Interviewer: The target is a bacterial Holliday junction resolvase.

Target sequence: MNAKRKGTRNEHRSRRLLETAGYCVTRAAGSLGAWDLIGVSATDFVLVQCKSNRAPAPAERETLAAFPCPANCKRLVHVWHDRQRWPEVREL

Starting minibinder: MSEAFEAYRAFVERLKKGPGTPLSIAKLLVQVEALAGDNPRLKRIYAELVRELLEAMRKVGPDEDLEDDDYDELIRLAEEFARAYEEVANQ

Predicted starting complex, target first:
Amino acid sequence: MNAKRKGTRNEHRSRRLLETAGYCVTRAAGSLGAWDLIGVSATDFVLVQCKSNRAPAPAERETLAAFPCPANCKRLVHVWHDRQRWPEVREL
Amino acid sequence: MSEAFEAYRAFVERLKKGPGTPLSIAKLLVQVEALAGDNPRLKRIYAELVRELLEAMRKVGPDEDLEDDDYDELIRLAEEFARAYEEVANQ
């Protein structure tokens, strides 16, 4: 599986996890910068960057963590490793 | 016209009657993403709506009323999408 198809698959897997957790999920297409997914529930928001195999480098992590959002918004990284059913979840 | 588009149009008419919220933008975006497919014009309007959601998230909670200017822009973009979809469908 090439890296582009793996990234798309992992984004879909993350979307499904968020939907199961009760979020209405959309892609942050073109508006972007760092985030792949936006999840919205009746009570909170979540922003998710999907990564394959490695957590974001320190500079990238600082950029993600500095993204302005309200107190009821979680900034998450989902790190998908090969052959895992669940991502490693990091809150920034 | 498709059932999905008819549902979209009905949803927009409902939004026009009541206050919009970041949650209502997110629900609109689910429909817009599905209808836009790979069409570049439709995807551009989708991206504008995503930007509206991101801006709204900075100002209000997910089920709180959007500010008037943000609500007006939401409705304008939603109507622009409907018109663009009809034009693409009639090509």
């Amino acid at each position: 599986m090439n890296a582009k198809r793996k990234g798309t698959r992992n984004e879909h897997r993350s979307r499904r996890l968020l939907e199961t957790a009760g979020y209405c999920v959309t892609r942050a297409a073109g508006s972007l910068g760092a985030w792949d997914l936006i999840g919205v529930s009746a009570t909170d928001f979540v922003l998710v960057q999907c990564k394959s195999n490695r957590a974001p480098a320190p500079a990238e992590r600082e950029t993600l963590a500095a993204f302005p959002c309200p107190a009821n918004c979680k900034r998450l990284v989902h790190v998908w490793h090969d052959r895992q059913r669940w991502p490693e979840v990091r809150e920034l | 016209m498709s059932e999905a588009f008819e549902a979209y149009r009905a949803f927009v008419e409902r939004l026009k009657k009541g206050p919009g919220t970041p949650l209502s933008i997110a629900k609109l975006l689910v429909q817009v993403e599905a209808l836009a497919g790979d069409n570049p014009r439709l995807k551009r309007i989708y991206a504008e709506l995503v930007r509206e959601l991101l801006e709204a998230m900075r100002k209000v909670g997910p089920d709180e009323d959007l500010e008037d200017d943000d609500y007006d822009e939401l409705i304008r973009l939603a109507e622009e999408f409907a018109r663009a979809y009809e034009e693409v469908a009639n090509q």

Designer: All structures and binding changes here are computed predictions, not measurements.

Interviewer: Binder Glu33, in helix 2, forms a salt bridge with target Arg15 and lies against target Arg27. What does Glu33Gln do?

Designer: The variant ranks about level, so the starting design remains the reference. Gln33 only grazes both arginines, which suggests the salt bridge adds little.

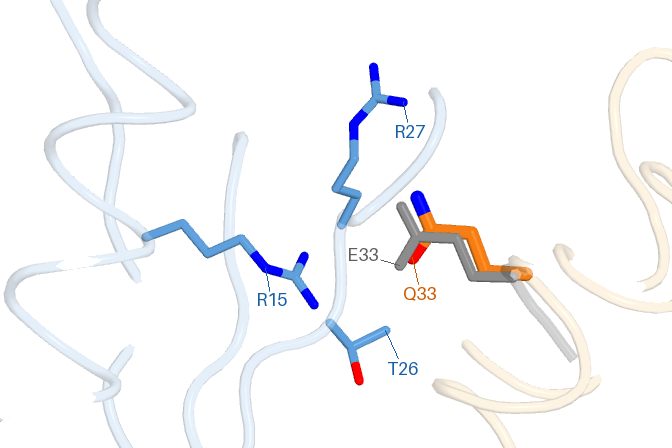
Glu33Gln beside target Arg15, Thr26 and Arg27, with the old side chain gray, the new one orange and target residues blue. Only one of the repeated predictions is pictured each time, with dashes for its possible hydrogen bonds; the discussion ignores those that don't recur across predictions.

Interviewer: And Glu67Pro, at a binder loop position with no steady target contact?

Designer: It ranks higher and becomes the reference. Pro67 makes no steady contact either, but binder Met57 now reaches target Cys73. Proline may stiffen the loop and help indirectly.

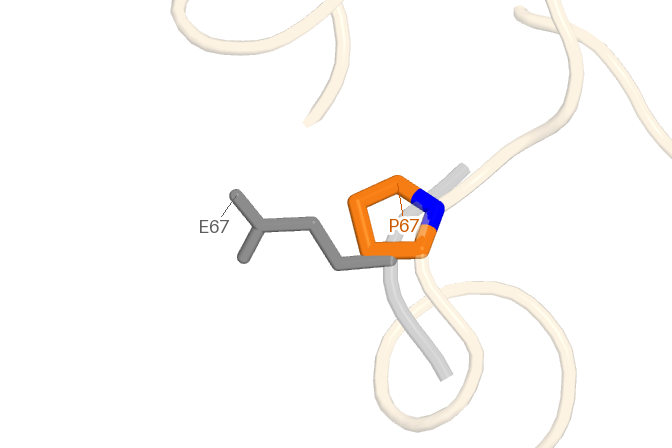
Glu67Pro, with no target residue near enough to draw.

Interviewer: Binder Ala26, in helix 2, rests on the target's strand residues Cys24 and Val40. What about Ala26Lys?

Designer: That ranks far lower and is dropped. The prediction cannot place the binder with confidence, so there are no contacts to interpret. A long, charged side chain probably doesn't fit there.

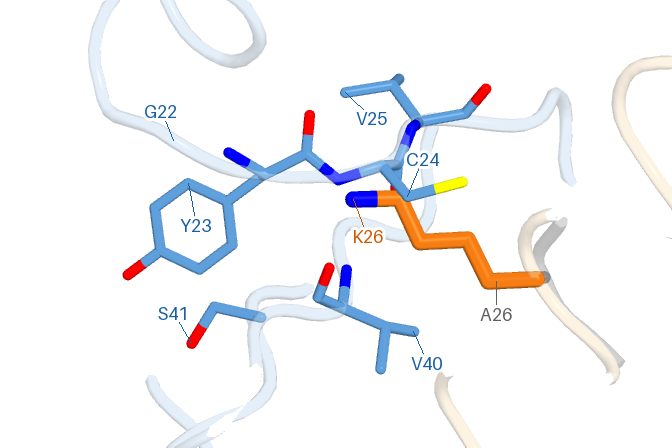
Ala26Lys laid onto the reference pose, near target Cys24, Val25 and Val40.

Interviewer: Binder Leu23 also touches target Val40. How does Leu23Lys fare?

Designer: Lower, so leucine stays. Lysine still reaches Val40, while binder Met57 loses target Cys73. Leucine likely covers this nonpolar spot better.

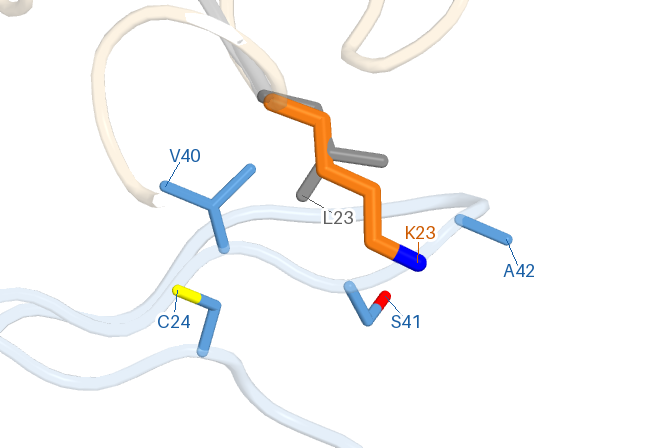
Leu23Lys near target Cys24, Val40 and Ser41.

Interviewer: Binder Arg58, in helix 3, has no lasting contact with the target. What happens with Arg58Leu?

Designer: The variant ranks far higher and is the new reference. Leu58 settles against target Pro68 and Cys69. Binder Met57 adds target Pro70, and binder Glu33 gains a hydrogen bond to the backbone of target Arg27. Leucine seems to extend the hydrophobic interface onto a proline-rich loop that offers arginine little.

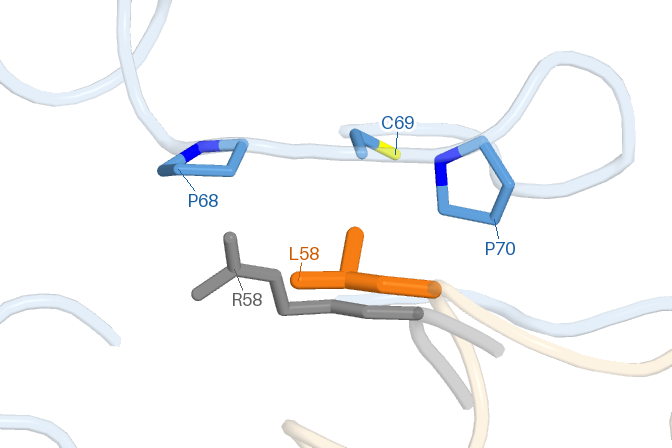
Arg58Leu beside target Pro68, Cys69 and Pro70.

Interviewer: And Leu58Ala, at that same contact with target Pro68 and Cys69?

Designer: It ranks far lower, and Leu58 is retained. Alanine falls short of the loop, binder Met57 loses target Leu47, and binder Glu33 loses its hydrogen bonds to target Thr26 and Arg27. So leucine's benefit appears to come from its own packing, beyond simply removing arginine.

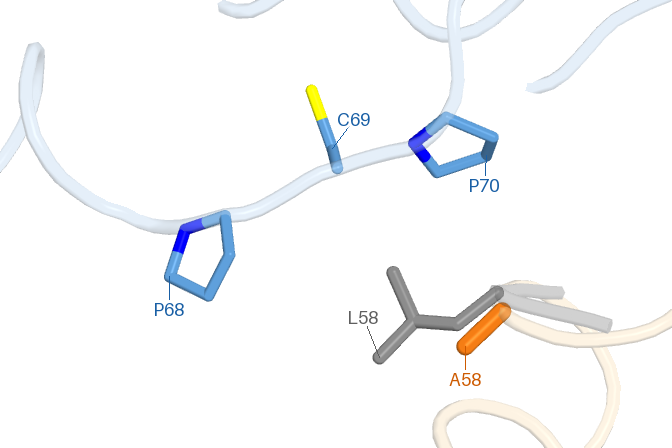
Leu58Ala beside target Pro68, Cys69 and Pro70.

Interviewer: Back at binder Ala26, over target Cys24 and Val40, what does Ala26Val do?

Designer: Alanine stays, because valine ranks far lower. It touches the same residues, but binder Met57 loses target Pro70 and binder Pro62 loses target Ser41. Together with the lysine result, this suggests a gap too tight for even modest extra bulk.

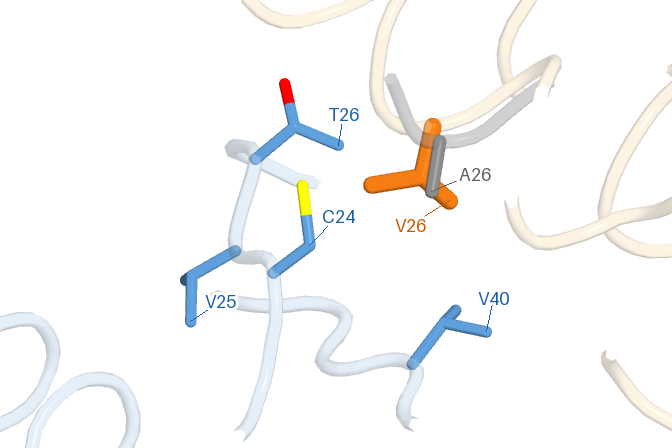
Ala26Val near target Cys24, Thr26 and Val40.

Interviewer: Binder Leu29, in helix 2, leans on target Thr26. How about Leu29Met?

Designer: The ranking is essentially unchanged, as is the reference. Methionine keeps that contact. Binder Tyr46 gains packing against target Arg27, while binder Glu33 loses its bond to that residue's backbone. Either nonpolar side chain seems adequate.

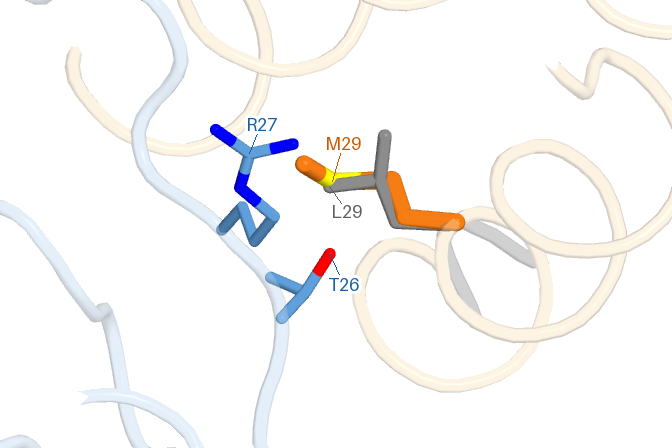
Leu29Met beside target Thr26 and Arg27.

Interviewer: Binder Val50, in helix 3, sits against target Ala28. What comes of Val50Asp?

Designer: It ranks about the same and isn't carried forward. Aspartate touches target Ala28, Ala29 and Gly30, hydrogen bonding to the backbone of the last two. Binder Tyr46 and Leu54 pick up contacts too. However, binder Glu33 and Tyr46 lose hydrogen bonds to target Thr26, and Glu33 also to target Arg27. The gains and losses may cancel.

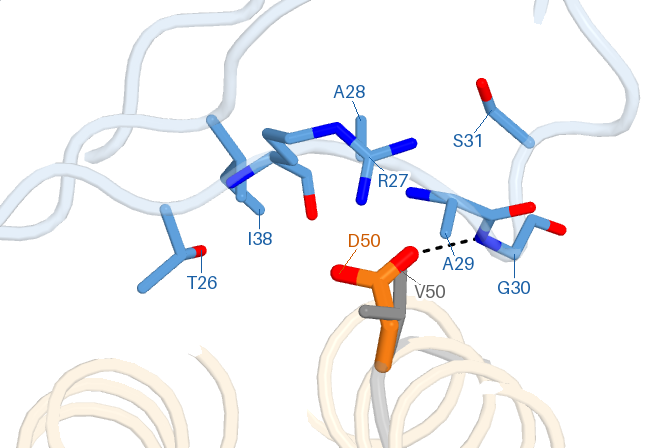
Val50Asp near target Ala28, Ala29 and Gly30.

Interviewer: Binder Lys27 just brushes target Cys24. And Lys27Gln?

Designer: That variant ranks far lower and is discarded. No reliable binding arrangement emerges, and lysine's faint contact doesn't explain so large an effect.

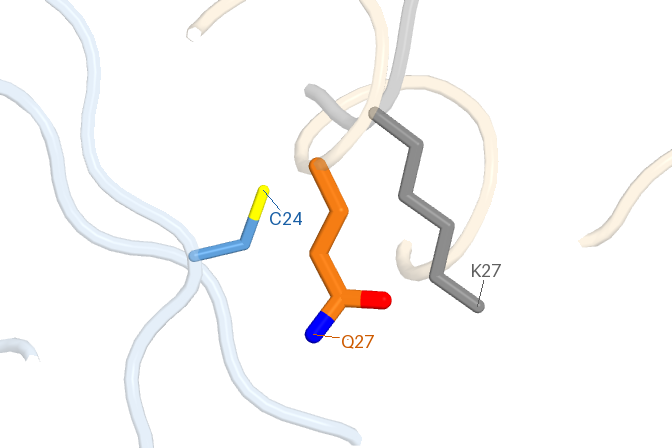
Lys27Gln laid onto the reference pose, near target Cys24.

Interviewer: Binder Tyr46, in helix 3, hydrogen bonds to target Thr26 and the Arg27 backbone, and touches target Ala29. What does Tyr46Trp do?

Designer: It ranks on a par with the reference, which stands. Tryptophan gives up both hydrogen bonds and lies against target Arg27 and Ala29. Its broad ring may make up the difference.

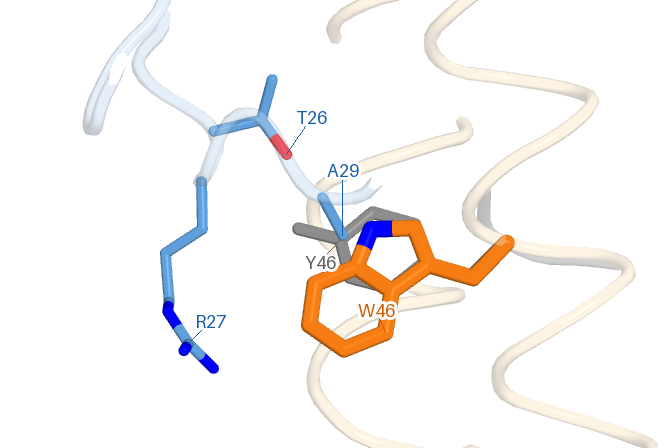
Tyr46Trp beside target Thr26, Arg27 and Ala29.

Interviewer: Binder Leu53 covers the target's strand residues Ile38 and Val40. How does Leu53Lys rank?

Designer: Far lower, so leucine remains. Lysine holds no steady contact. Binder Leu58 gains target Phe45 and Pro70, but binder Met57 loses Phe45, and binder Glu33 loses its bonds to target Thr26 and Arg27. This greasy patch presumably has no way to accommodate a charge.

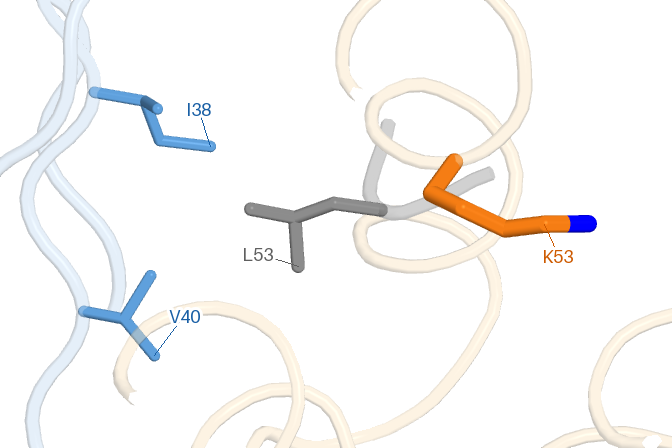
Leu53Lys near target Ile38 and Val40.

Interviewer: Returning to binder Val50, against target Ala28, what about Val50Lys?

Designer: It ranks far lower and is set aside. Lysine hydrogen bonds to the backbone of target Ala29 but leaves Ala28. Binder Glu33 and Tyr46 lose their bonds to the target Arg27 backbone, and binder Met57 loses target Leu47. Since aspartate is tolerated, the trouble is probably length or positive charge.

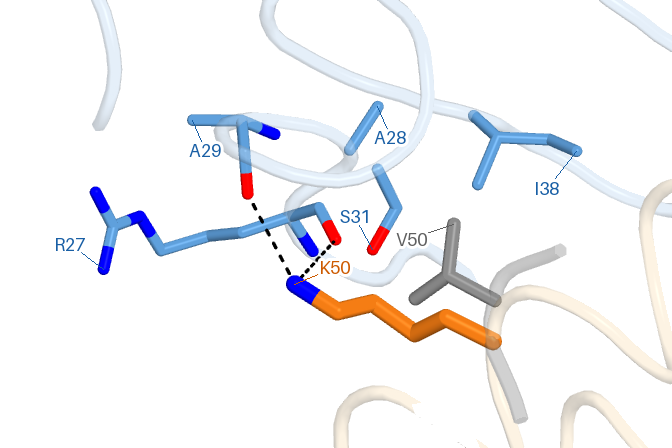
Val50Lys near target Arg27, Ala28 and Ala29.

Interviewer: Binder Met57 nestles among target Phe45, Leu47, Pro70 and Cys73. What happens with Met57Phe?

Designer: The variant ranks lower, and methionine is kept. Phenylalanine touches all four, so the contacts alone don't account for it. A flexible chain may fit this pocket better than a rigid ring.

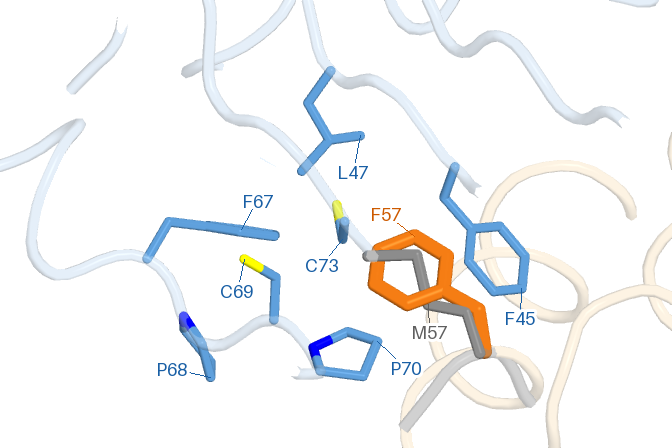
Met57Phe among target Phe45, Leu47, Pro70 and Cys73.

Interviewer: What about Tyr46His, where the binder's tyrosine bonds to target Thr26 and the Arg27 backbone and touches target Ala29?

Designer: Histidine ranks higher, making this the reference. It keeps the Thr26 hydrogen bond and lies against Arg27, though the backbone bond and Ala29 contact go. Binder Met57 also loses target Leu47, and binder Pro62 loses target Ser41. Perhaps the compact ring wins by combining tyrosine's Thr26 bond with tryptophan's Arg27 packing.

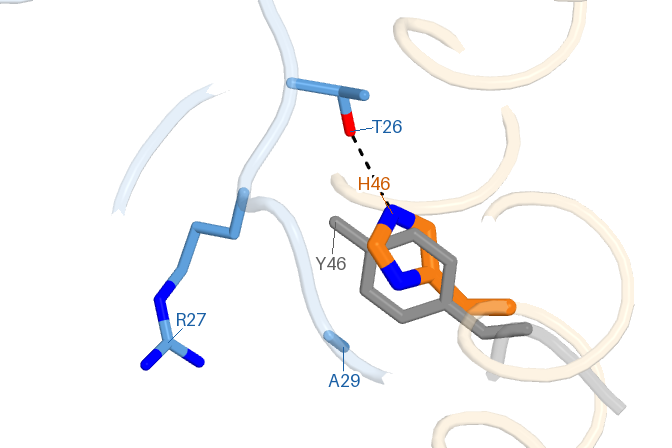
Tyr46His beside target Thr26, Arg27 and Ala29.

Interviewer: And Leu23Ile, at the binder's contact with target Val40?

Designer: It ranks lower and isn't adopted. Isoleucine touches target Ser41 instead, while binder Arg51 and Leu54 lose target Gly30 and Ser31, respectively. As both lysine and isoleucine do worse, leucine's shape seems to matter along with its hydrophobicity.

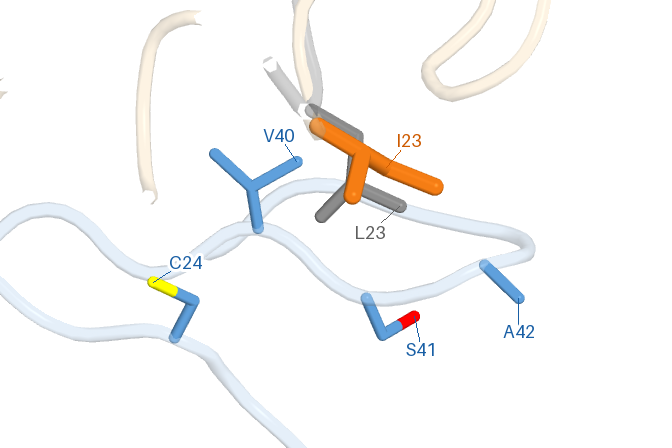
Leu23Ile near target Val40, Ser41 and Ala42.

Interviewer: How does Leu29Gln fare, where the binder's leucine meets target Thr26?

Designer: Lower, leaving the reference as it is. Glutamine still touches Thr26. Binder Pro62 regains target Ser41, but binder Lys27 loses target Cys24. Given that methionine is tolerated, the polar amide is the likely drawback.

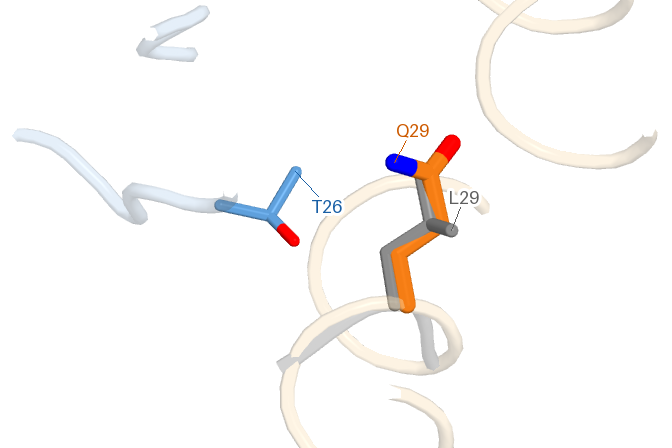
Leu29Gln beside target Thr26.

Interviewer: Which design is best overall?

Designer: The one carrying Glu67Pro, Arg58Leu and Tyr46His. It ranks far higher than the start, and its interface is predicted with confidence.

Final sequence: MSEAFEAYRAFVERLKKGPGTPLSIAKLLVQVEALAGDNPRLKRIHAELVRELLEAMLKVGPDEDLPDDDYDELIRLAEEFARAYEEVANQ

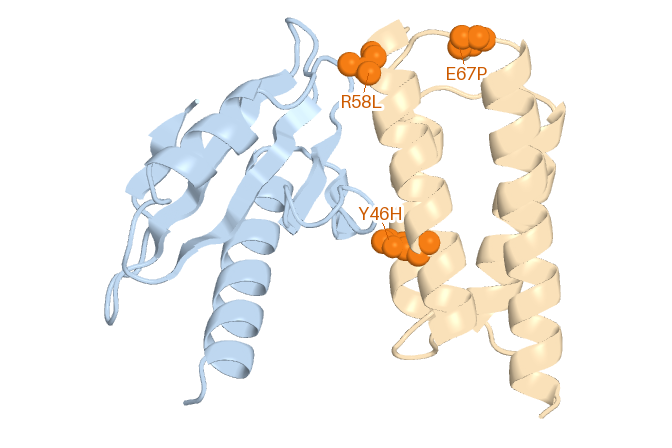
The final complex, with the target pale blue, the binder pale orange and side chains that differ from the start as orange spheres.

Interviewer: What does this target want from a binder?

Designer: The predictions favor a closely fitted hydrophobic face on helices 2 and 3. Binder Leu23 and Leu53 cover target Val40, with Leu53 also on target Ile38. Binder Ala26 stays small over target Cys24, flexible Met57 fills the pocket by target Phe45, and Leu58 reaches the target's Pro68 loop.

Near target Thr26 and Arg27, they favor histidine at binder position 46 and a nonpolar side chain at 29. Binder position 50 accepts a short residue, valine or aspartate, and the charge at 33 appears dispensable. Binder Lys27 and Pro67 are favored for reasons their contacts leave unclear.

In the binder, the predictions argue against lysine at 23, 26, 50 or 53, extra bulk at 26, isoleucine at 23, glutamine at 27 or 29, phenylalanine at 57, and arginine or alanine at 58.